Fitting a nanobody to a bacterial sorting domain

A protein surface that mixes positive charge with exposed hydrocarbon poses a double problem. Its lysines and arginines need polar partners or access to water, while their long stems and their nonpolar neighbors invite burial. One such surface belongs to a secretion system C-terminal sorting domain-containing protein from Bacteroidota, approached here with a nanobody. All structures and binding effects are computational estimates, and none has been tested by experiment.

The target, possibly one domain of the full protein: MKKNYLLIIVLLTSTLSFGQLSNSEPRNGYNQIDGFAVYPNPITNGSFRISFTQGTTKELKVYDMLGKLVLAKNVRRNVLIKVDKLNPGIYILRVEEDGKKATRKLVIE

The starting nanobody: QVQLQESGGGLVQPGGSLRLSCAASGSTSGFLAMGWYRQTPGNQRELVATIDSRGRTRYADSLKGRFTISRENAENTVYLQMNSLKPEDTAIYYCKYLQLISDDDIRDYWGQGTQVTVSS

This is the structural model for those sequences.
């Protein structure tokens, strides 16, 4: 009786853990906004494109690593963002849509 | 997870000095930046000073060179040296840690806050 419970519990926990491990690719849990993509990154020509599956309005904010807001824009499905006035470096892109959030490291060269 | 332990706050007279410290512990790999923010009642948190992984710093313009941020790399600790303190510097000071987990997972961690009160 008790050995059968232990075996069943181990099987159940193993399948749950295995299911989480088999989802090692990027998950919507870290990116809550469907279809969110940024390219190119690194940004080499002073602009990047941001795209989404849905055409709803998203609030887009870019911060430098020291916390300064350097760009804020409302965007839709696919848009070119110019960053030619920003110095080379690492930036943090944050996007929000109705409480859903997404984040991406941007590298400007 | 990153845990932040702040210390060094307190009561000081105008013109005095305080040194705040913030020690980061736990899973601290992926360090991008640490900094200090402050908040007064009824207002949003405002930037005081930050330092990034390359040692670059930035300060709020209102400080006029009175504050200095520094970092002890071996200890994952940042300090805020506050000199020539004024009553308007009275606030709760919060430590922030910015961590890169992956290109799409960048996390903010905040300390509990430490009170700084500048009053005669």
């Amino acid at each position: 009786m008790k050995k059968n419970y232990l075996l069943i519990i181990v099987l159940l926990t193993s399948t749950l853990s295995f299911g989480q491990l088999s989802n090692s690719e990027p998950r919507n849990g870290y990116n809550q906004i469907d279809g969110f993509a940024v390219y190119p990154n690194p940004i080499t020509n002073g602009s990047f494109r941001i795209s989404f599956t849905q055409g709803t309005t998203k609030e887009l904010k870019v911060y430098d690593m020291l916390g300064k807001l350097v760009l804020a824009k409302n965007v839709r499905r696919n848009v070119l963002i110019k960053v030619d006035k920003l110095n080379p470096g690492i930036y943090i892109l944050r996007v929000e849509e109705d409480g859903k959030k997404a984040t991406r490291k941007l590298v400007i060269e | 997870q990153v845990q932040l332990q702040e210390s060094g706050g307190g009561l000081v007279q105008p013109g005095g000095s305080l040194r705040l410290s913030c020690a980061a512990s736990g899973s601290t790999s992926g360090f991008l930046a640490m900094g200090w923010y402050r908040q007064t009642p009824g207002n949003q948190r405002e930037l005081v000073a930050t330092i990034d992984s390359r040692g670059r710093t930035r300060y709020a313009d209102s400080l006029k060179g009175r504050f200095t941020i520094s970092r002890e790399n071996a200890e994952n600790t940042v300090y805020l040296q506050m000199n020539s303190l004024k009553p308007e510097d009275t606030a709760i000071y919060y430590c922030k840690y910015l961590q890169l987990i992956s290109d799409d997972d960048i996390r903010d961690y905040w300390g509990q806050g430490t009170q700084v009160t500048v009053s005669s």

Residues are numbered sequentially along each chain, without an antibody numbering scheme. In the starting model, binder Leu32 in CDR1 and Thr50, Asp52 and Arg58 in CDR2 gather around the target loop bearing Met65 and Leu66. CDR3 lies against the strands carrying target Ile92, Arg94 and Thr103 through Lys105. Each round alters the template, the best design so far, and is judged against it. Changed residues always belong to the binder.

The first round changes Arg56 to Trp and Ile106 to His, and predicted affinity falls sharply. Arg56 only grazes target Met65 and Leu66, whereas Ile106 packs against target Ile92, Thr103 and Lys105. The variant has no reliable binding pose. A polar ring may suit the isoleucine's niche poorly, but the bulky tryptophan could also be responsible.

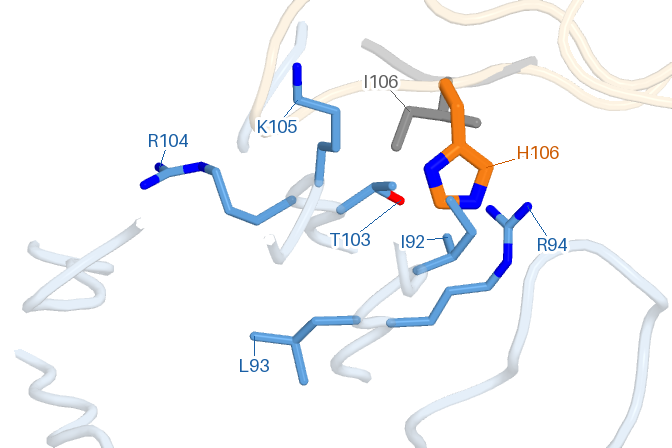
Ile106 to His near target Ile92, Thr103 and Lys105, overlaid on the template's pose, with the old side chain gray, the new one orange and target residues blue. These views use one predicted model apiece and draw its polar contacts as dashes; the discussion ignores those that don't recur across predictions.

Thr50 to Ala, Asp52 to Tyr, Leu98 to Asp and Asp104 to Glu are together strongly disfavored by the calculation. Alanine lacks the hydroxyl with which Thr50 can bond to the backbone of target Leu66, and tyrosine adds bulk where Asp52 meets target Met65 and Leu66. Position 98 also brings a charge near target Ile92. With no dependable pose, these possible costs cannot be separated.

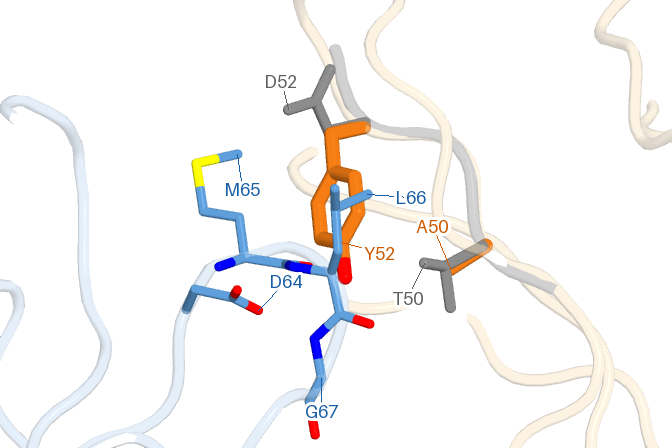
Asp52 to Tyr and Thr50 to Ala beside target Met65 and Leu66, overlaid on the template's pose.

With Asp104 to Thr and Ile106 to Gln, the modelled interface deteriorates. The binder adopts a different pose, in which Thr104 makes only glancing contacts. Gln106 lies against target Arg104 and Lys105 and hydrogen bonds to the latter's backbone, but lacks the isoleucine's packing on target Ile92 and Thr103. The new bond apparently does not repay what is lost.

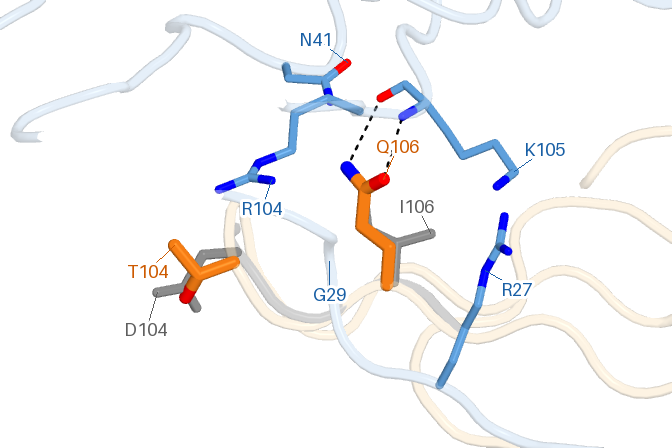
Ile106 to Gln and Asp104 to Thr near target Arg104 and Lys105, with the old binder overlaid on the new pose.

Arg56 to Phe with Asp104 to Trp is expected to reduce affinity greatly. Both original residues sit at the fringe of the interface, Asp104 brushing target Tyr30, Thr103 and Arg104. No convincing complex forms with the two aromatic rings, and such slight original contacts do little to explain why.

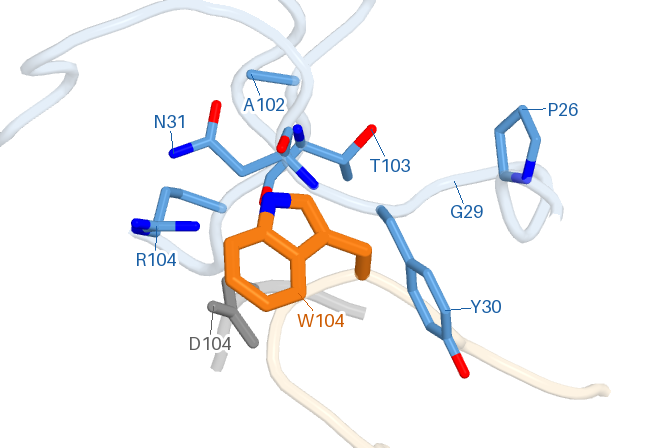
Asp104 to Trp near target Tyr30, Thr103 and Arg104.

The combination of Thr50 to Ile, Ser53 to Glu, Arg58 to Asn and Asp104 to Ser is computed to be highly unfavorable. In the template, Arg58 forms a salt bridge with target Asp64, bonds to the Leu66 backbone and packs on Leu66 and Lys68. Asparagine has neither its reach nor its charge, and Ile50 offers no hydroxyl. A weaker hold on this loop may explain why no clear pose emerges.

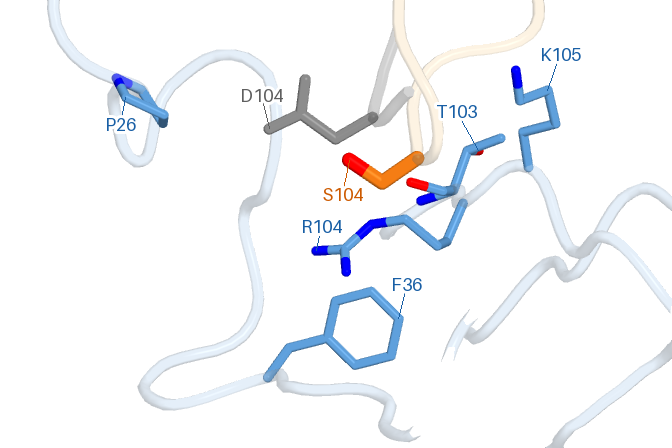
Asp104 to Ser near target Thr103, Arg104 and Lys105, overlaid on the template's pose.

Ala33 to Val and Thr50 to Val leave predicted affinity essentially unchanged, and the template is kept. Position 33 still just reaches target Met65. Val50, similar in shape to threonine, keeps the packing on target Leu66 without the hydrogen bond. Binder Arg58 loses its salt bridge and Asp52 its contact with target Met65, while Asp104 gains packing on target Arg104. Neither lost polar interaction seems indispensable.

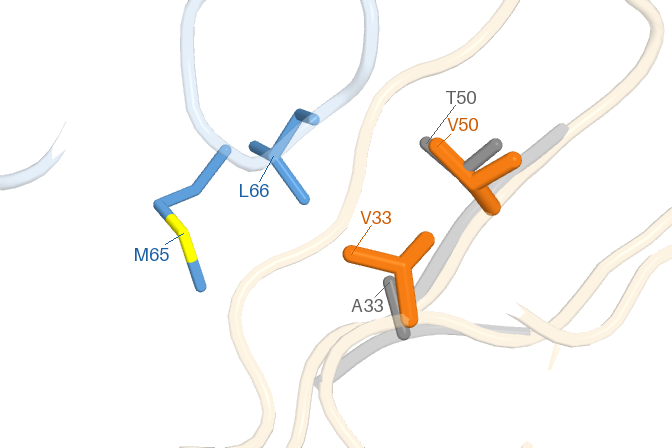
Thr50 to Val and Ala33 to Val beside target Met65 and Leu66, with the old binder overlaid on the new pose.

The calculation disfavors Leu32 to Phe combined with Arg58 to Tyr. Both positions grip the same target loop, Leu32 at Met65 and Arg58 around Leu66, and the variant's placement is uncertain. Rigid rings may follow this loop less readily than the more flexible chains they replace.

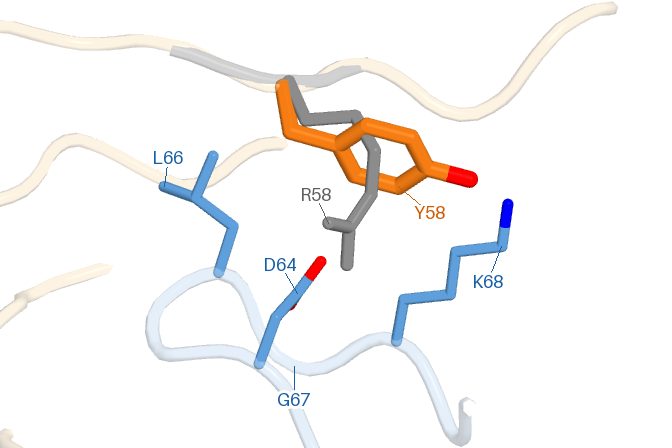
Arg58 to Tyr near target Asp64, Leu66 and Lys68, overlaid on the template's pose.

When Asp52 changes to Glu and Asp104 to Ser, predicted affinity drops steeply. No trustworthy pose remains. Glutamate keeps the charge but adds a methylene where Asp52 rests on target Met65 and Leu66, so the fit there may be tight. The loss of an acid near target Arg104 is another possible cause.

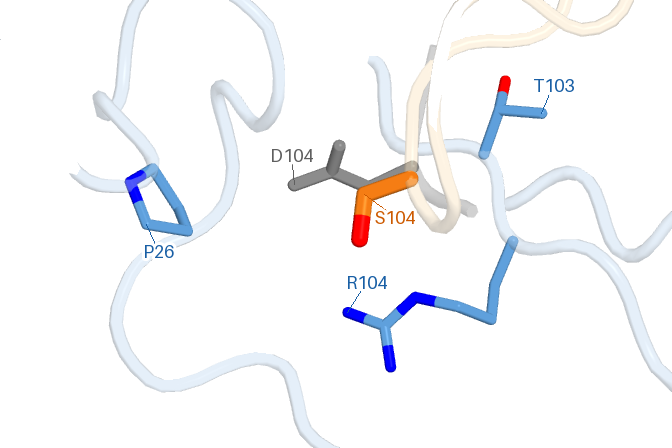
Asp104 to Ser near target Pro26, Thr103 and Arg104, overlaid on the template's pose.

Asp105 to Ser and Asp108 to Asn make the modelled interface deteriorate badly. Asp105 has only a passing contact with target Tyr30, but Asp108 forms a salt bridge with target Arg94. Asparagine preserves the shape and removes the charge, a plausible reason why the variant finds no secure placement.

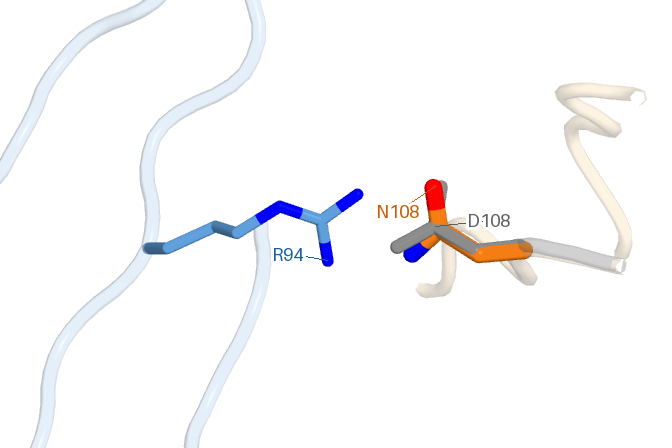
Asp108 to Asn opposite target Arg94, overlaid on the template's pose.

The next round combines Arg58 to Asp, Leu98 to Tyr, Asp104 to Leu and Asp105 to Tyr, and is heavily disfavored by the calculation. The model cannot settle on a pose. Reversing the charge at position 58 would set an acid against target Asp64, although the three larger CDR3 side chains, all replacing lightly engaged residues, may contribute.

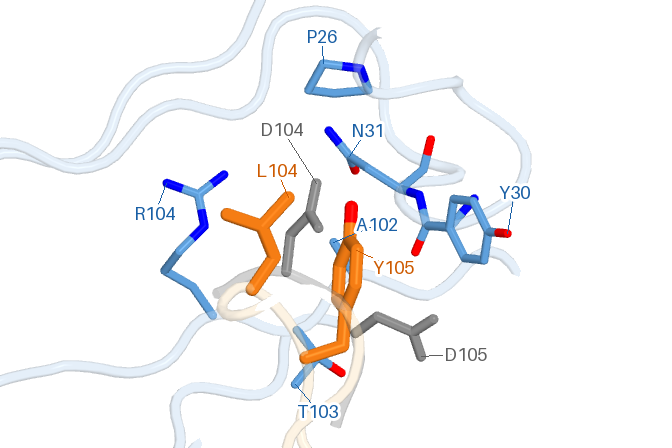
Asp104 to Leu and Asp105 to Tyr near target Tyr30 and Arg104, overlaid on the template's pose.

For Ser53 to Asp, Asp104 to Tyr, Asp105 to Ser and Asp108 to Asn, a large loss of affinity is expected. The charged partner of target Arg94 is again removed, and again no firm pose results. An acid at position 53, next to the nonpolar target Met65, may add to the cost.

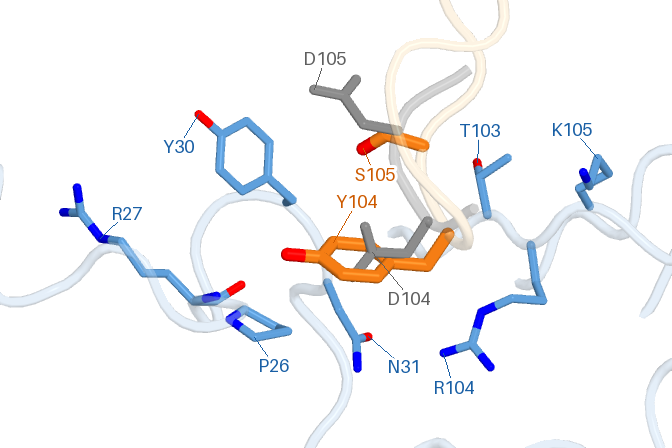
Asp104 to Tyr and Asp105 to Ser near target Tyr30, Arg104 and Lys105, overlaid on the template's pose.

Arg58 to Val with Leu98 to Gln is also computed to be very unfavorable. Valine cannot reproduce the arginine's reach or side-chain hydrogen bonding, and glutamine puts a polar group where Leu98 skirts target Met65, Ile92 and Arg94. As with every replacement of Arg58 so far, the pose is unresolved, though that residue never changes alone.

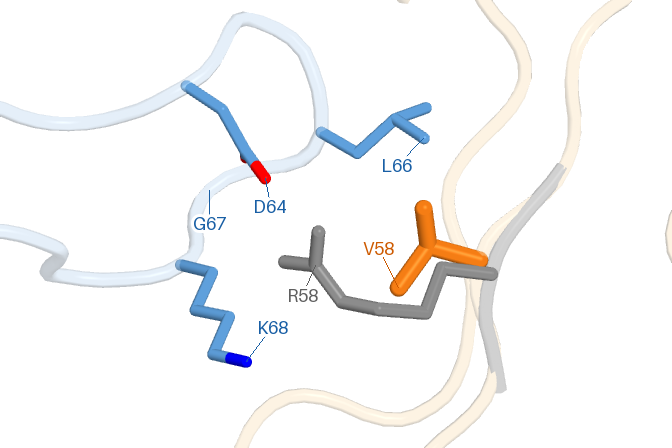
Arg58 to Val near target Asp64, Leu66 and Lys68, overlaid on the template's pose.

After Ile51 to Val, Leu98 to Gly, Leu100 to His and Asp108 to Tyr, predicted affinity falls. The binder shifts, and Tyr108 packs on target Leu66 and Gly67 in place of the salt bridge to Arg94. Val51 and His100 make no lasting contact, and Gly98 very little. Binder Leu100 and Asp103 had both held target Lys105, and those links disappear. New packing by binder Ala33, Arg54 and Arg56 seems insufficient to compensate.

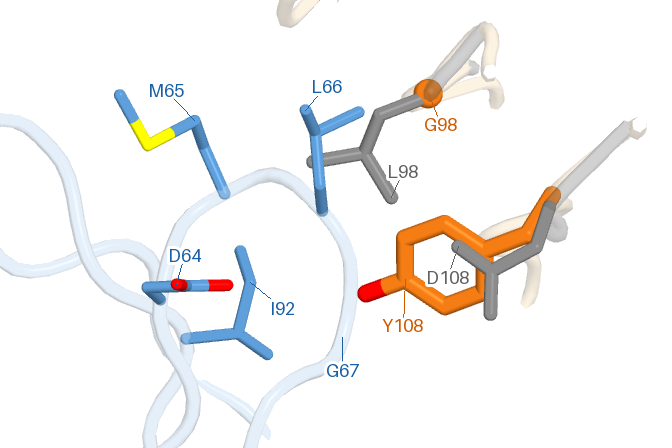
Asp108 to Tyr and Leu98 to Gly near target Leu66, Gly67 and Ile92, with the old binder overlaid on the new pose.

With Asp105 to Ile and Ile106 to Val, the modelled interface improves, and this variant becomes the template. Ile105 packs on target Tyr30 and Arg104, where aspartate made scant contact. Val106 keeps the isoleucine's partners, adds target Arg104 and forms a backbone hydrogen bond with target Thr103. As the pose shifts, binder Asp104 takes over the backbone bond to target Lys105 from Asp103, whose salt bridge is lost. Binder Leu98 now packs on target Ile92, and Ile101 on target Tyr30. Both new residues are beta-branched and suit an extended chain, so the pair may help CDR3 lie along the target strand.

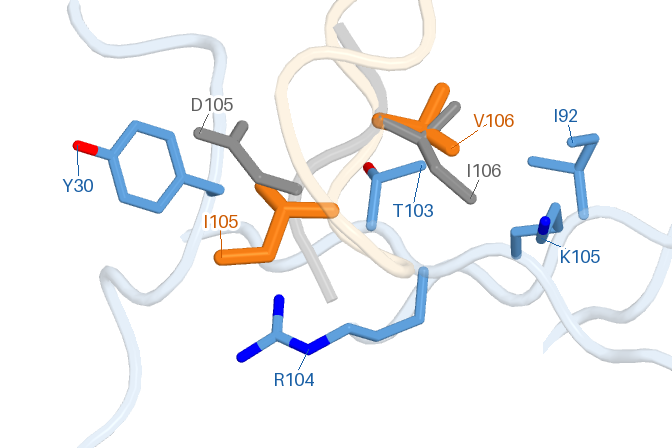
Ile106 to Val and Asp105 to Ile near target Tyr30, Ile92 and Thr103 through Lys105, with the old binder overlaid on the new pose.

Ser29 to Phe, Phe31 to Ile, Ser53 to Phe and Arg107 to Glu are together expected to enhance affinity, and all four pass into the template. Phe53 packs on target Met65 and Ile90, which the template's serine does not steadily reach. Glu107 retains the arginine's contact with target Tyr30, and its charge may better suit this basic surface. Positions 29 and 31 stay out of regular contact. The pose shifts, restoring the packing of binder Asp52 on target Met65 but breaking the Arg58 salt bridge. The new nonpolar contact is a likely contributor, though it is not isolated.

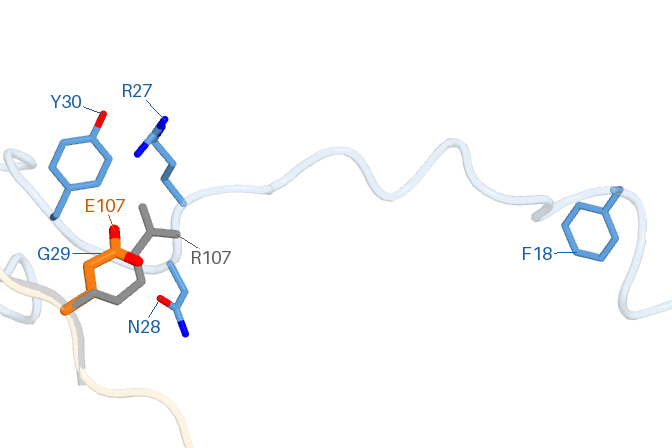
Arg107 to Glu near target Arg27, Asn28 and Tyr30.

Phe53 to Leu, Leu98 to Phe, Leu100 to Pro and Val106 to Pro cause predicted affinity to fall sharply. No credible pose survives. Proline has no amide hydrogen and bends the chain, which could disrupt the backbone pairing of position 106 with target Thr103. The other changes all disturb residues that pack on target Met65, Ile90, Ile92 or Lys105.

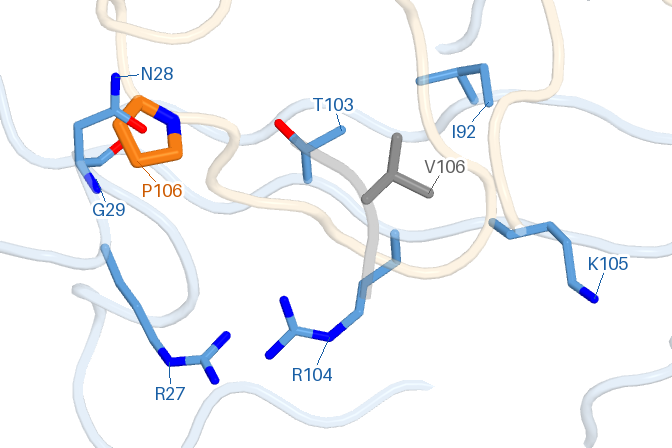
Val106 to Pro near target Ile92 and Thr103 through Lys105, overlaid on the template's pose.

The best design therefore carries Phe29, Ile31, Phe53, Ile105, Val106 and Glu107. The calculation favors it greatly over the start, although its predicted interface is only moderately confident.

Its sequence: QVQLQESGGGLVQPGGSLRLSCAASGSTFGILAMGWYRQTPGNQRELVATIDFRGRTRYADSLKGRFTISRENAENTVYLQMNSLKPEDTAIYYCKYLQLISDDIVEDYWGQGTQVTVSS

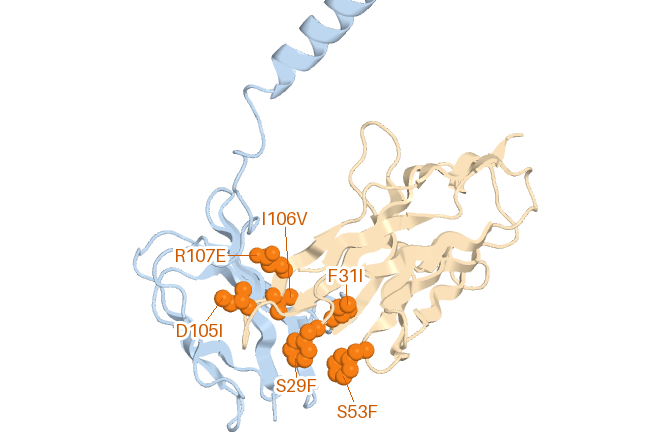
The whole final complex, with the target pale blue, the binder pale orange and side chains that differ from the start as orange spheres.

The predictions favor a binder that holds two parts of this target. Around the target's Met65 and Leu66 loop, they favor Leu32, compact residues at 50 and 52, an aromatic ring at 53 reaching target Ile90, and a long hydrogen bond donor such as Arg58. Along the target strands, they favor backbone pairing through binder positions 104 and 106, with branched nonpolar side chains at 98, 100, 101, 105 and 106 covering target Tyr30, Ile92 and the stems of Arg104 and Lys105. An acid at 108 complements target Arg94, while the salt bridges to target Asp64 and Lys105 appear dispensable. Bearing in mind that every change comes with others, the models argue against replacing Arg58, neutralizing Asp108, enlarging position 52, and putting polar residues or proline at 106.